# Fitting a minibinder to the loops of a cytochrome c-550-like protein

An arginine stands out at this site on the cytochrome c-550-like protein of Trichodesmium erythraeum: it puts a positive charge just past a greasy stretch of loop carrying tyrosine, leucine and phenylalanine. A 93-residue minibinder lays its first two helices against this surface.

Target sequence: AVDSYVKRYLDAEIPVGIKLNKQGELKNFSAEDLSEGKQTFAKNCLNCHVGGANLVNPSVSLSLEKLKGATPPRDDLNNLVAFLRDPMIYDGSSYTLFCRQITENWMSQQEVENIAAFILRAAQKAPYWGVENVR

Starting binder: GKLSKAEEKELARALQGIHDRFLKENGVKSARILFILQMSGGKTAQELERGRSFEEAKEIVRRRFRDDVRRSRRLRDLIEELQELVLSYFAAQ

Modelled complex:
């Protein structure tokens, strides 16, 4: 089912191109794909990332700026999926204990891509995404 | 930090196993509980890496979730289990 927030606020009336890699290739995601990603994000990530912020200390939000500034950058689909599969701290120097690893037994490749696509699209389009003062 | 990347990954998997056991037993309906579990393990490790004693790390986590642990002995025991697991990885250094 298509989530009304996704269509309206993520501008997903037609399939959305999400940056796939550092070369800038795009992969299309439907409103239904993004809606599934939103639902899965709500179940598994929202406990720490209300409105794309981060309630966990150290605080690294899901804003587009913060996604781009990670090592490696997390603002493309492949790299964000790699992070979700093997979470590292922001500078890439060690594994983080603040984010659940999403194993292949838990979520298929399509499911994890839908979460990542939702995060990236929200970082581009959602009002107030990543604002640290959300409470 | 004192743990290698491999040790941190192994610890993360072990902590996640404890989380998953609790979620299965309690029919996971609480985003708040998941937040507390994730934070307790991660914060304990973070403070140990910063050079704090285990007792200091325990107190930091206890203070942050004081109301939650006061209302639930089961949650308090689980947090202590997570913290002891974290300590075991640092003590093995």
């Amino acid at each position: 089912a298509v989530d009304s927030y996704v269509k309206r606020y993520l501008d997903a009336e037609i399939p959305v191109g999400i940056k796939l890699n550092k070369q800038g290739e795009l992969k299309n995601f439907s409103a239904e794909d993004l809606s599934e990603g939103k639902q899965t994000f709500a179940k598994n990530c929202l406990n720490c990332h209300v409105g794309g912020a981060n309630l966990v200390n150290p605080s690294v939000s899901l804003s587009l700026e913060k996604l781009k500034g990670a090592t490696p950058p997390r603002d493309d689909l492949n790299n964000l999926v790699a992070f979700l599969r093997d979470p590292m701290i922001y500078d890439g120097s060690s594994y983080t204990l603040f984010c659940r690893q999403i194993t292949e037994n838990w979520m298929s490749q399509q499911e994890v891509e839908n979460i990542a696509a939702f995060i990236l699209r929200a970082a581009q389009k959602a009002p107030y995404w990543g604002v640290e003062n959300v409470r | 930090g004192k743990l290698s990347k491999a040790e941190e990954k192994e610890l993360a998997r072990a902590l996640q196993g404890i989380h998953d056991r609790f979620l299965k037993e309690n029919g996971v309906k609480s985003a708040r509980i998941l937040f507390i579990l994730q934070m307790s393990g991660g914060k304990t490790a973070q403070e140990l890496e910063r050079g704090r004693s285990f007792e200091e790390a325990k107190e930091i986590v206890r203070r942050r979730f004081r109301d939650d642990v006061r209302r639930s002995r089961r949650l308090r025991d689980l947090i202590e289990e997570l913290q002891e697991l974290v300590l075991s990885y640092f003590a093995a250094q």

All structures and binding outcomes here are computed predictions, and none has been measured in an assay. Each mutant is made from, and compared with, the best design so far, which I call the parent sequence. Mutations are always in the binder.

## Helices 1 and 2 against the target loops

Q46Y replaces a helix 2 glutamine that only grazes target Phe98. The computed binding call is essentially no change. Tyr46 finds no lasting contact, so the ring probably has little to offer here.

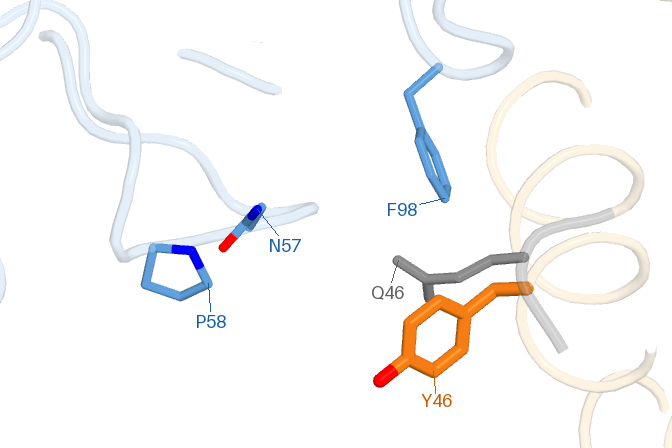
Q46Y near target Asn57, Pro58 and Phe98, with the old side chain gray, the new one orange and target residues blue. In every panel, a dashed line is a polar contact in that particular model; the description keeps to bonds found in a majority of the models.

The next mutant combines A12R and Q16E in helix 1 with M39I in helix 2. Ala12 rests on target Tyr95, Gln16 lies against target Arg100 and hydrogen-bonds to the Gln101 backbone, and Met39 covers target Val56 and Phe98. The model says the interface stays about as strong. Arg12 gains a salt bridge to target Asp86, a hydrogen bond to the Pro87 backbone and contact with Leu97, while Glu16 and Ile39 keep the old partners. Binder Leu11 loses target Leu97, which may offset the gains.

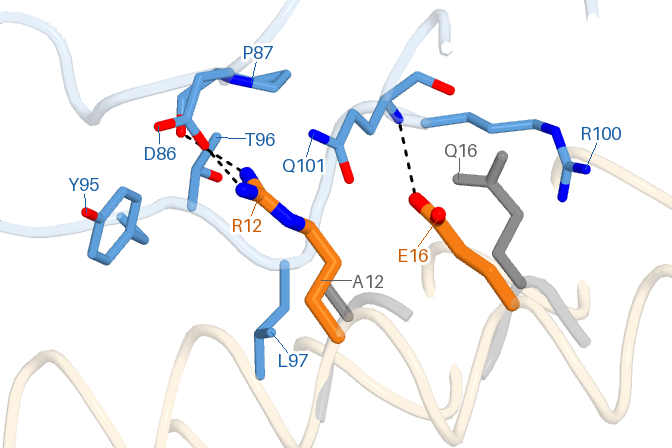
A12R and Q16E with target Asp86, Pro87, Tyr95, Leu97, Arg100 and Gln101.

R13Q, D20W and A45W alter a hydrogen bond donor to target Gln101, a salt bridge partner of target Arg100 and an alanine brushing target Leu97, respectively. The likely effect, as predicted, is much weaker binding. The binder has no reliable placement. Tryptophan cannot replace the charge pairing of Asp20, a plausible cause, though the mutations cannot be separated.

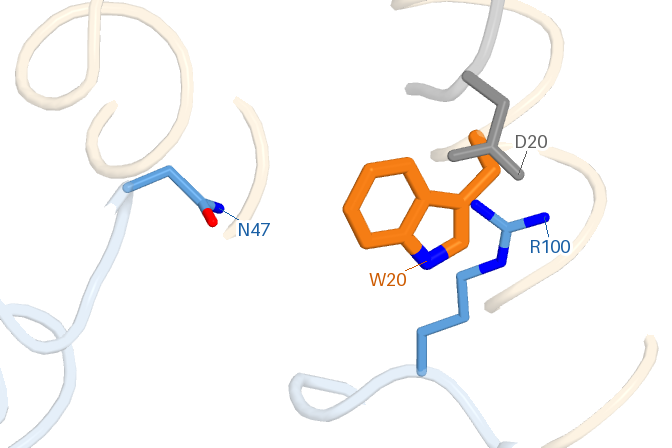
D20W with target Asn47 and Arg100, the old binder laid onto the new pose.

A12D, Q16W and G42V change the alanine on target Tyr95, the glutamine at target Arg100 and Gln101, and a helix 2 glycine just reaching target Leu97 and Phe98. This form is predicted to grip about as tightly. The binder shifts: Asp12 and Trp16 hydrogen-bond to the target backbone at Gln101 and Leu97, respectively, and Val42 meets target Leu97 and Phe98. With binder Glu8 losing its bond to target Ser94, this looks like an even trade.

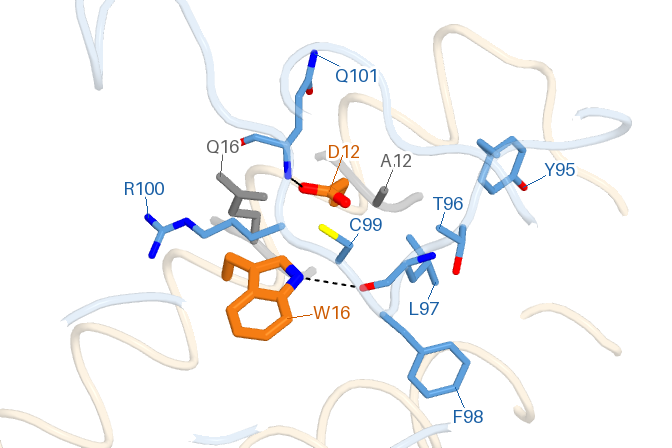
Q16W and A12D beside the target loop from Tyr95 to Gln101.

K5T, L11A and Q46A shorten three side chains. In helix 1, Lys5 lies across target Met88, Ser93 and Ser94, and Leu11 touches target Leu97, while Gln46 in helix 2 skims target Phe98. Predicted binding trails far behind the parent sequence, and no dependable pose emerges. Lost packing along helix 1 is a reasonable guess at the cause.

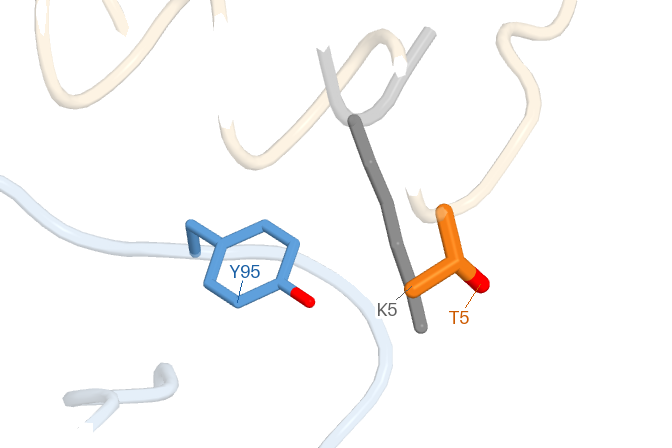
K5T near target Tyr95, the old binder laid onto the new pose.

L23I swaps isomers at a helix 1 position with no consistent target contact. The computed binding call is a loss, and the pose becomes uncertain. The contacts do not explain this.

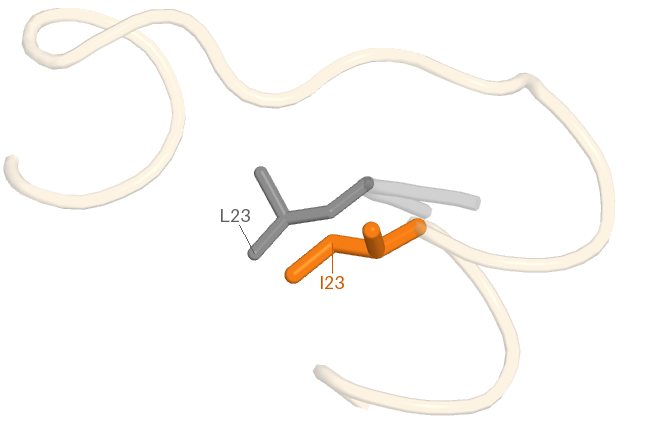
L23I, with no target residue close enough to be drawn.

K5Y, R13L and M39H replace the lysine on target Met88, Ser93 and Ser94, the arginine bonded to target Gln101, and the methionine on target Val56 and Phe98. The model says the interface weakens greatly, and it cannot place the binder with confidence. A lost hydrogen bond or a polar histidine on a greasy patch could each contribute.

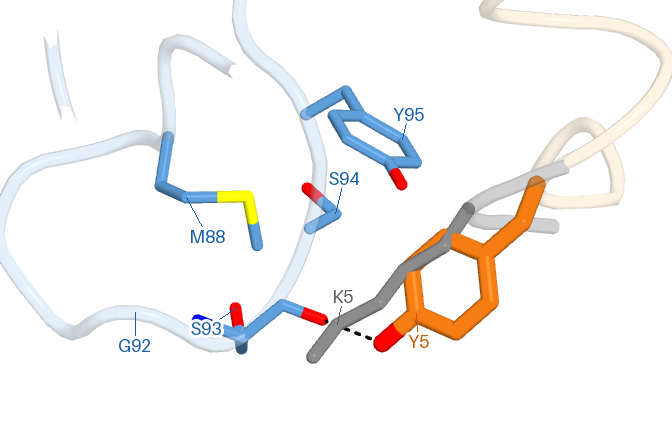
K5Y with target Met88, Gly92, Ser93, Ser94 and Tyr95.

## The target stretch from Tyr95 to Gln101

E8M, A12R and Q16E all sit in helix 1. Glu8 hydrogen-bonds to target Ser94 and the Tyr95 backbone, Ala12 touches that tyrosine, and Gln16 meets target Arg100 and Gln101. The expected effect is much stronger binding, and this mutant replaces the starting design as the parent sequence.

Met8 settles against target Tyr95 and Leu97. Arg12 touches both, bonds to the target Pro87 backbone and takes over the target Asp86 salt bridge from binder Lys9. Since A12R and Q16E were neutral alongside M39I, I suspect that nonpolar packing by Met8 matters, although E8M is not tested alone.

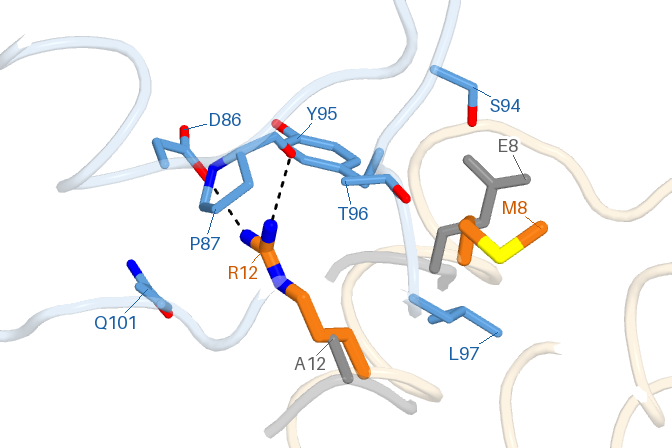
A12R and E8M with target Asp86, Pro87, Ser94, Tyr95 and Leu97.

D20E lengthens the helix 1 acid paired with target Arg100. This form is modelled to grip about as tightly. Glu20 keeps the salt bridge, and binder His19 now reaches the same arginine. The flexible target side chain seems to accommodate either acid.

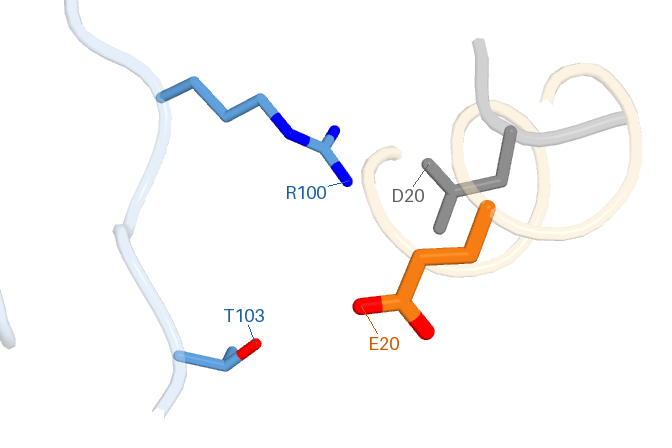
D20E with target Arg100 and Thr103.

Q38Y replaces a helix 2 glutamine that, in this parent sequence, leans on target Arg100. Predicted binding resembles that of the parent sequence. Tyr38 spreads over target Phe98, Cys99 and Arg100, so a ring apparently fits, but the wider contact brings no clear benefit.

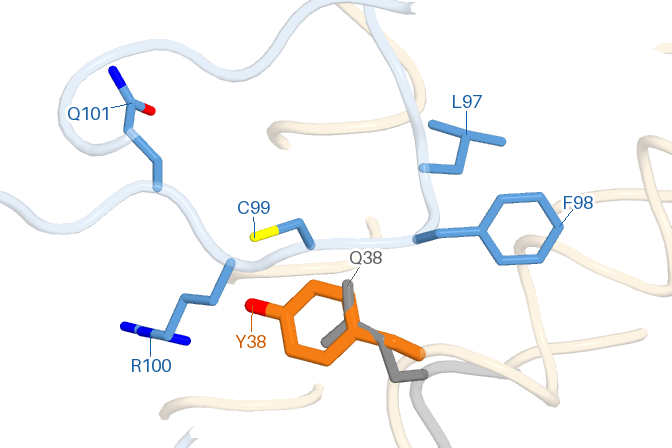
Q38Y beside the target loop from Leu97 to Gln101.

E16Q restores glutamine where Glu16 lies against target Arg100 and bonds to the Gln101 backbone. The computed binding call is a gain, and the mutation is carried forward. Gln16 keeps both interactions and also presses against target Gln101. Glutamate formed no salt bridge with the nearby arginine, so a neutral amide may do the same job at a lower cost of shedding water.

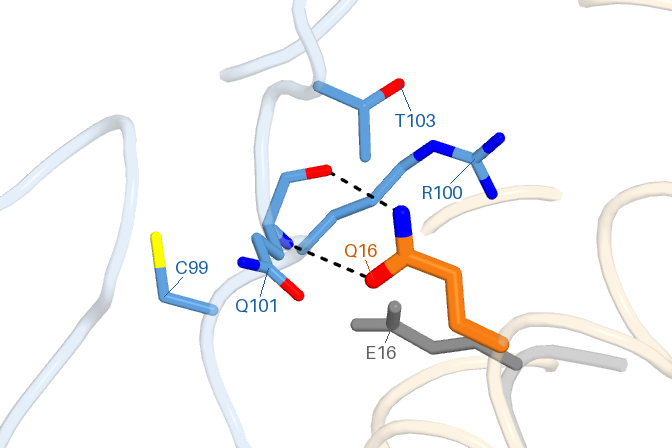
E16Q with target Cys99, Arg100, Gln101 and Thr103.

R12K, S30D and A31S change the arginine engaging target Asp86, Pro87, Tyr95 and Leu97, a loop serine grazing target Lys43, and a helix 2 alanine on target Asn47. The model says the interface holds about as well. Lys12 has no salt bridge but bonds to the target backbone at Thr96 and Cys99, which may compensate.

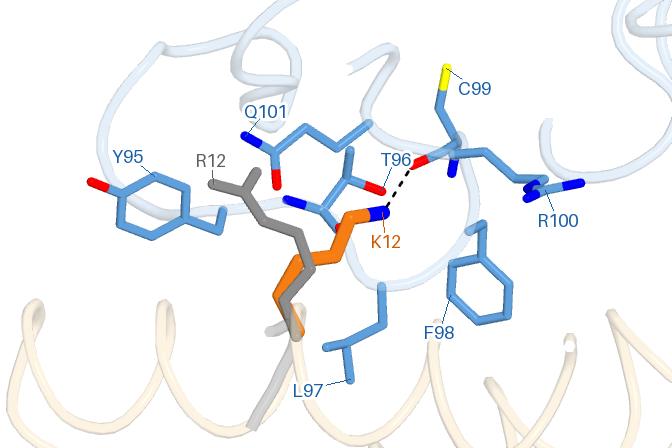
R12K beside the target loop from Tyr95 to Gln101.

R12A alone returns that same arginine, with its salt bridge to target Asp86, to alanine. The likely effect, by prediction, is weaker binding. Ala12 hardly reaches target Thr96 and Leu97, and although binder Lys9 recovers the salt bridge, binder Gln38 loses its hold on target Leu97 and Phe98. Arginine's reach and charge appear useful in this background.

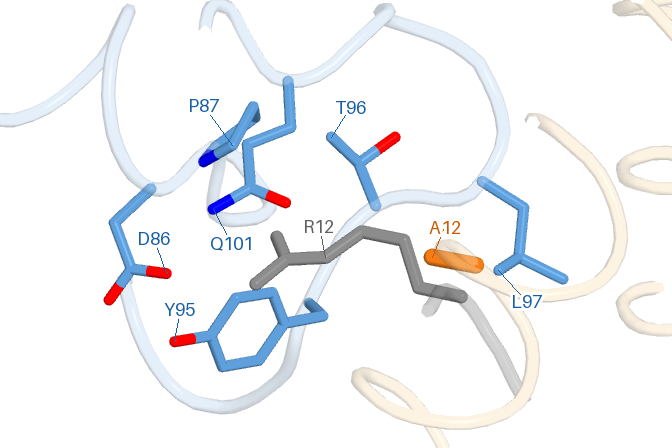
R12A with target Asp86, Pro87, Tyr95, Thr96, Leu97 and Gln101.

## Helix 2 and the surface around target Phe98

K29I, F35N and Q38F come together. Loop residue Lys29 brushes target Trp106, and Phe35 sits on target Asn47 and Cys48. Gln38 now bonds to the target Leu97 backbone while touching Phe98, Cys99 and Arg100. This form is predicted to grip far less tightly. Asn35 only skims target Cys48 and Val56, Phe38 lacks the backbone bond, and Ile29 has no regular partner. Binder Gln16 also loses target Gln101. Either helix 2 mutation could be responsible.

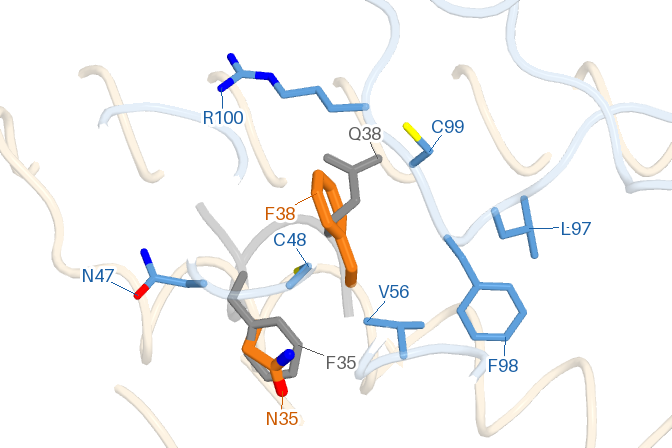
Q38F and F35N with target Asn47, Cys48, Val56, Leu97, Phe98 and Arg100.

K5P, R12A and Q38M replace the lysine along target Ser93 to Tyr95, the arginine paired with target Asp86, and the glutamine bonded to target Leu97. Modelled binding is close to that of the parent sequence. Pro5 makes only faint contact, Ala12 touches target Tyr95, and binder Lys9 picks up target Asp86. Met38 still covers target Phe98, Cys99 and Arg100. Since R12A alone was a predicted loss, its companions may compensate, but the contacts do not show how.

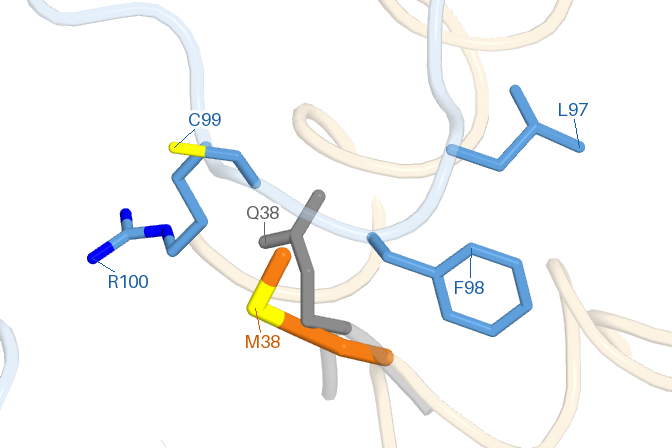
Q38M with target Leu97, Phe98, Cys99 and Arg100.

H19W, Q38W and K43Q change a helix 1 histidine grazing target Arg100, the glutamine spanning target Leu97 to Arg100, and a helix 2 lysine grazing target Phe98. The computed binding call is a large loss. Both tryptophans lie on target Arg100, Trp38 gives up the glutamine's other contacts, and Gln43 remains marginal. The bulky rings may keep the target loop from seating properly.

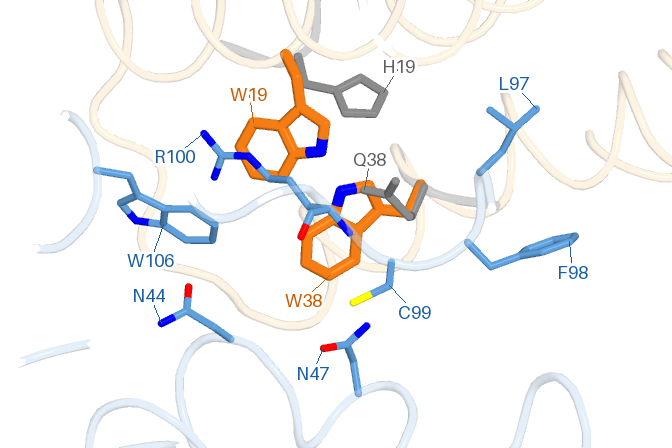
Q38W and H19W with target Asn47, Leu97, Phe98, Cys99 and Arg100.

L23I, M39I and G42A alter a leucine now just touching target Arg100, the methionine on target Val56 and Phe98, and the glycine skimming target Leu97 and Phe98. The model says the interface strengthens slightly, and all three enter the parent sequence. Ala42 nestles against target Leu97 and Phe98, Ile39 keeps only target Phe98, and Ile23 stays peripheral. Alanine may fill a small gap and steady the helix, but its effect is not isolated. Note that L23I alone was unfavorable in the starting design.

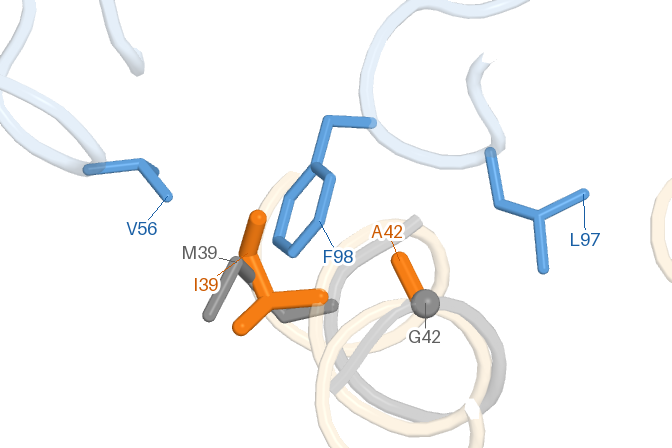
M39I and G42A with target Val56, Leu97 and Phe98.

K9F, A42I and R64T replace a helix 1 lysine on target Tyr95, the alanine on target Leu97 and Phe98, and a helix 3 arginine without a stable target contact. The expected effect is much weaker binding, with no trustworthy pose. Isoleucine may be too large at position 42, although valine was tolerated in another combination and the other mutations could be to blame.

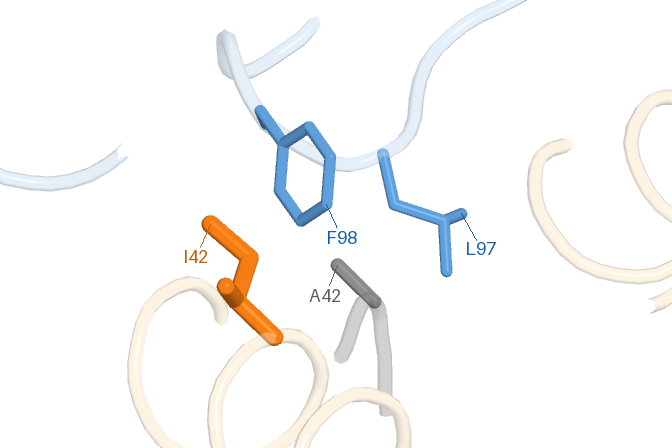
A42I with target Leu97 and Phe98.

## The interface as a whole

The best design overall carries E8M, A12R, L23I, M39I and G42A. It is predicted to bind far better than the start, with moderate confidence in the modelled interface.

Final binder: GKLSKAEMKELRRALQGIHDRFIKENGVKSARILFILQISGAKTAQELERGRSFEEAKEIVRRRFRDDVRRSRRLRDLIEELQELVLSYFAAQ

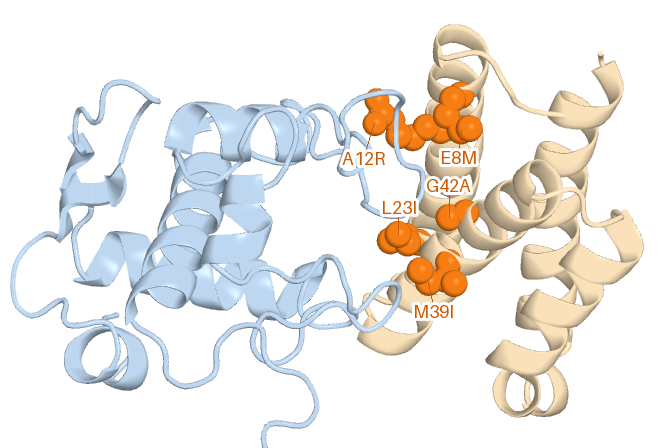
The final complex, with the target pale blue, the binder pale orange and side chains that differ from the start as orange spheres.

The predictions favor nonpolar cover for target Tyr95 and Leu97, supplied by binder Met8, with Leu11 and Leu15 adding contact to the target leucine. Around that patch, they favor binder Arg12 reaching target Asp86 and Pro87, neutral Gln16 at target Gln101, and an acid of either length at position 20 facing target Arg100.

On helix 2, they favor keeping Phe35 on target Asn47 and Cys48, with isoleucine or methionine at 39 and a small alanine at 42 against target Phe98. Glutamine at 38 bonds to the target backbone, though mutants with tyrosine or methionine there hold level.

The clearest things to avoid, each isolated by a single mutation, are glutamate at 16 and trimming Arg12 to alanine on its own. Evidence from combined mutations also argues, less firmly, against shrinking binder Leu11 or Phe35, removing the acid at 20, replacing Arg13, crowding target Arg100 with tryptophans, or putting isoleucine at 42.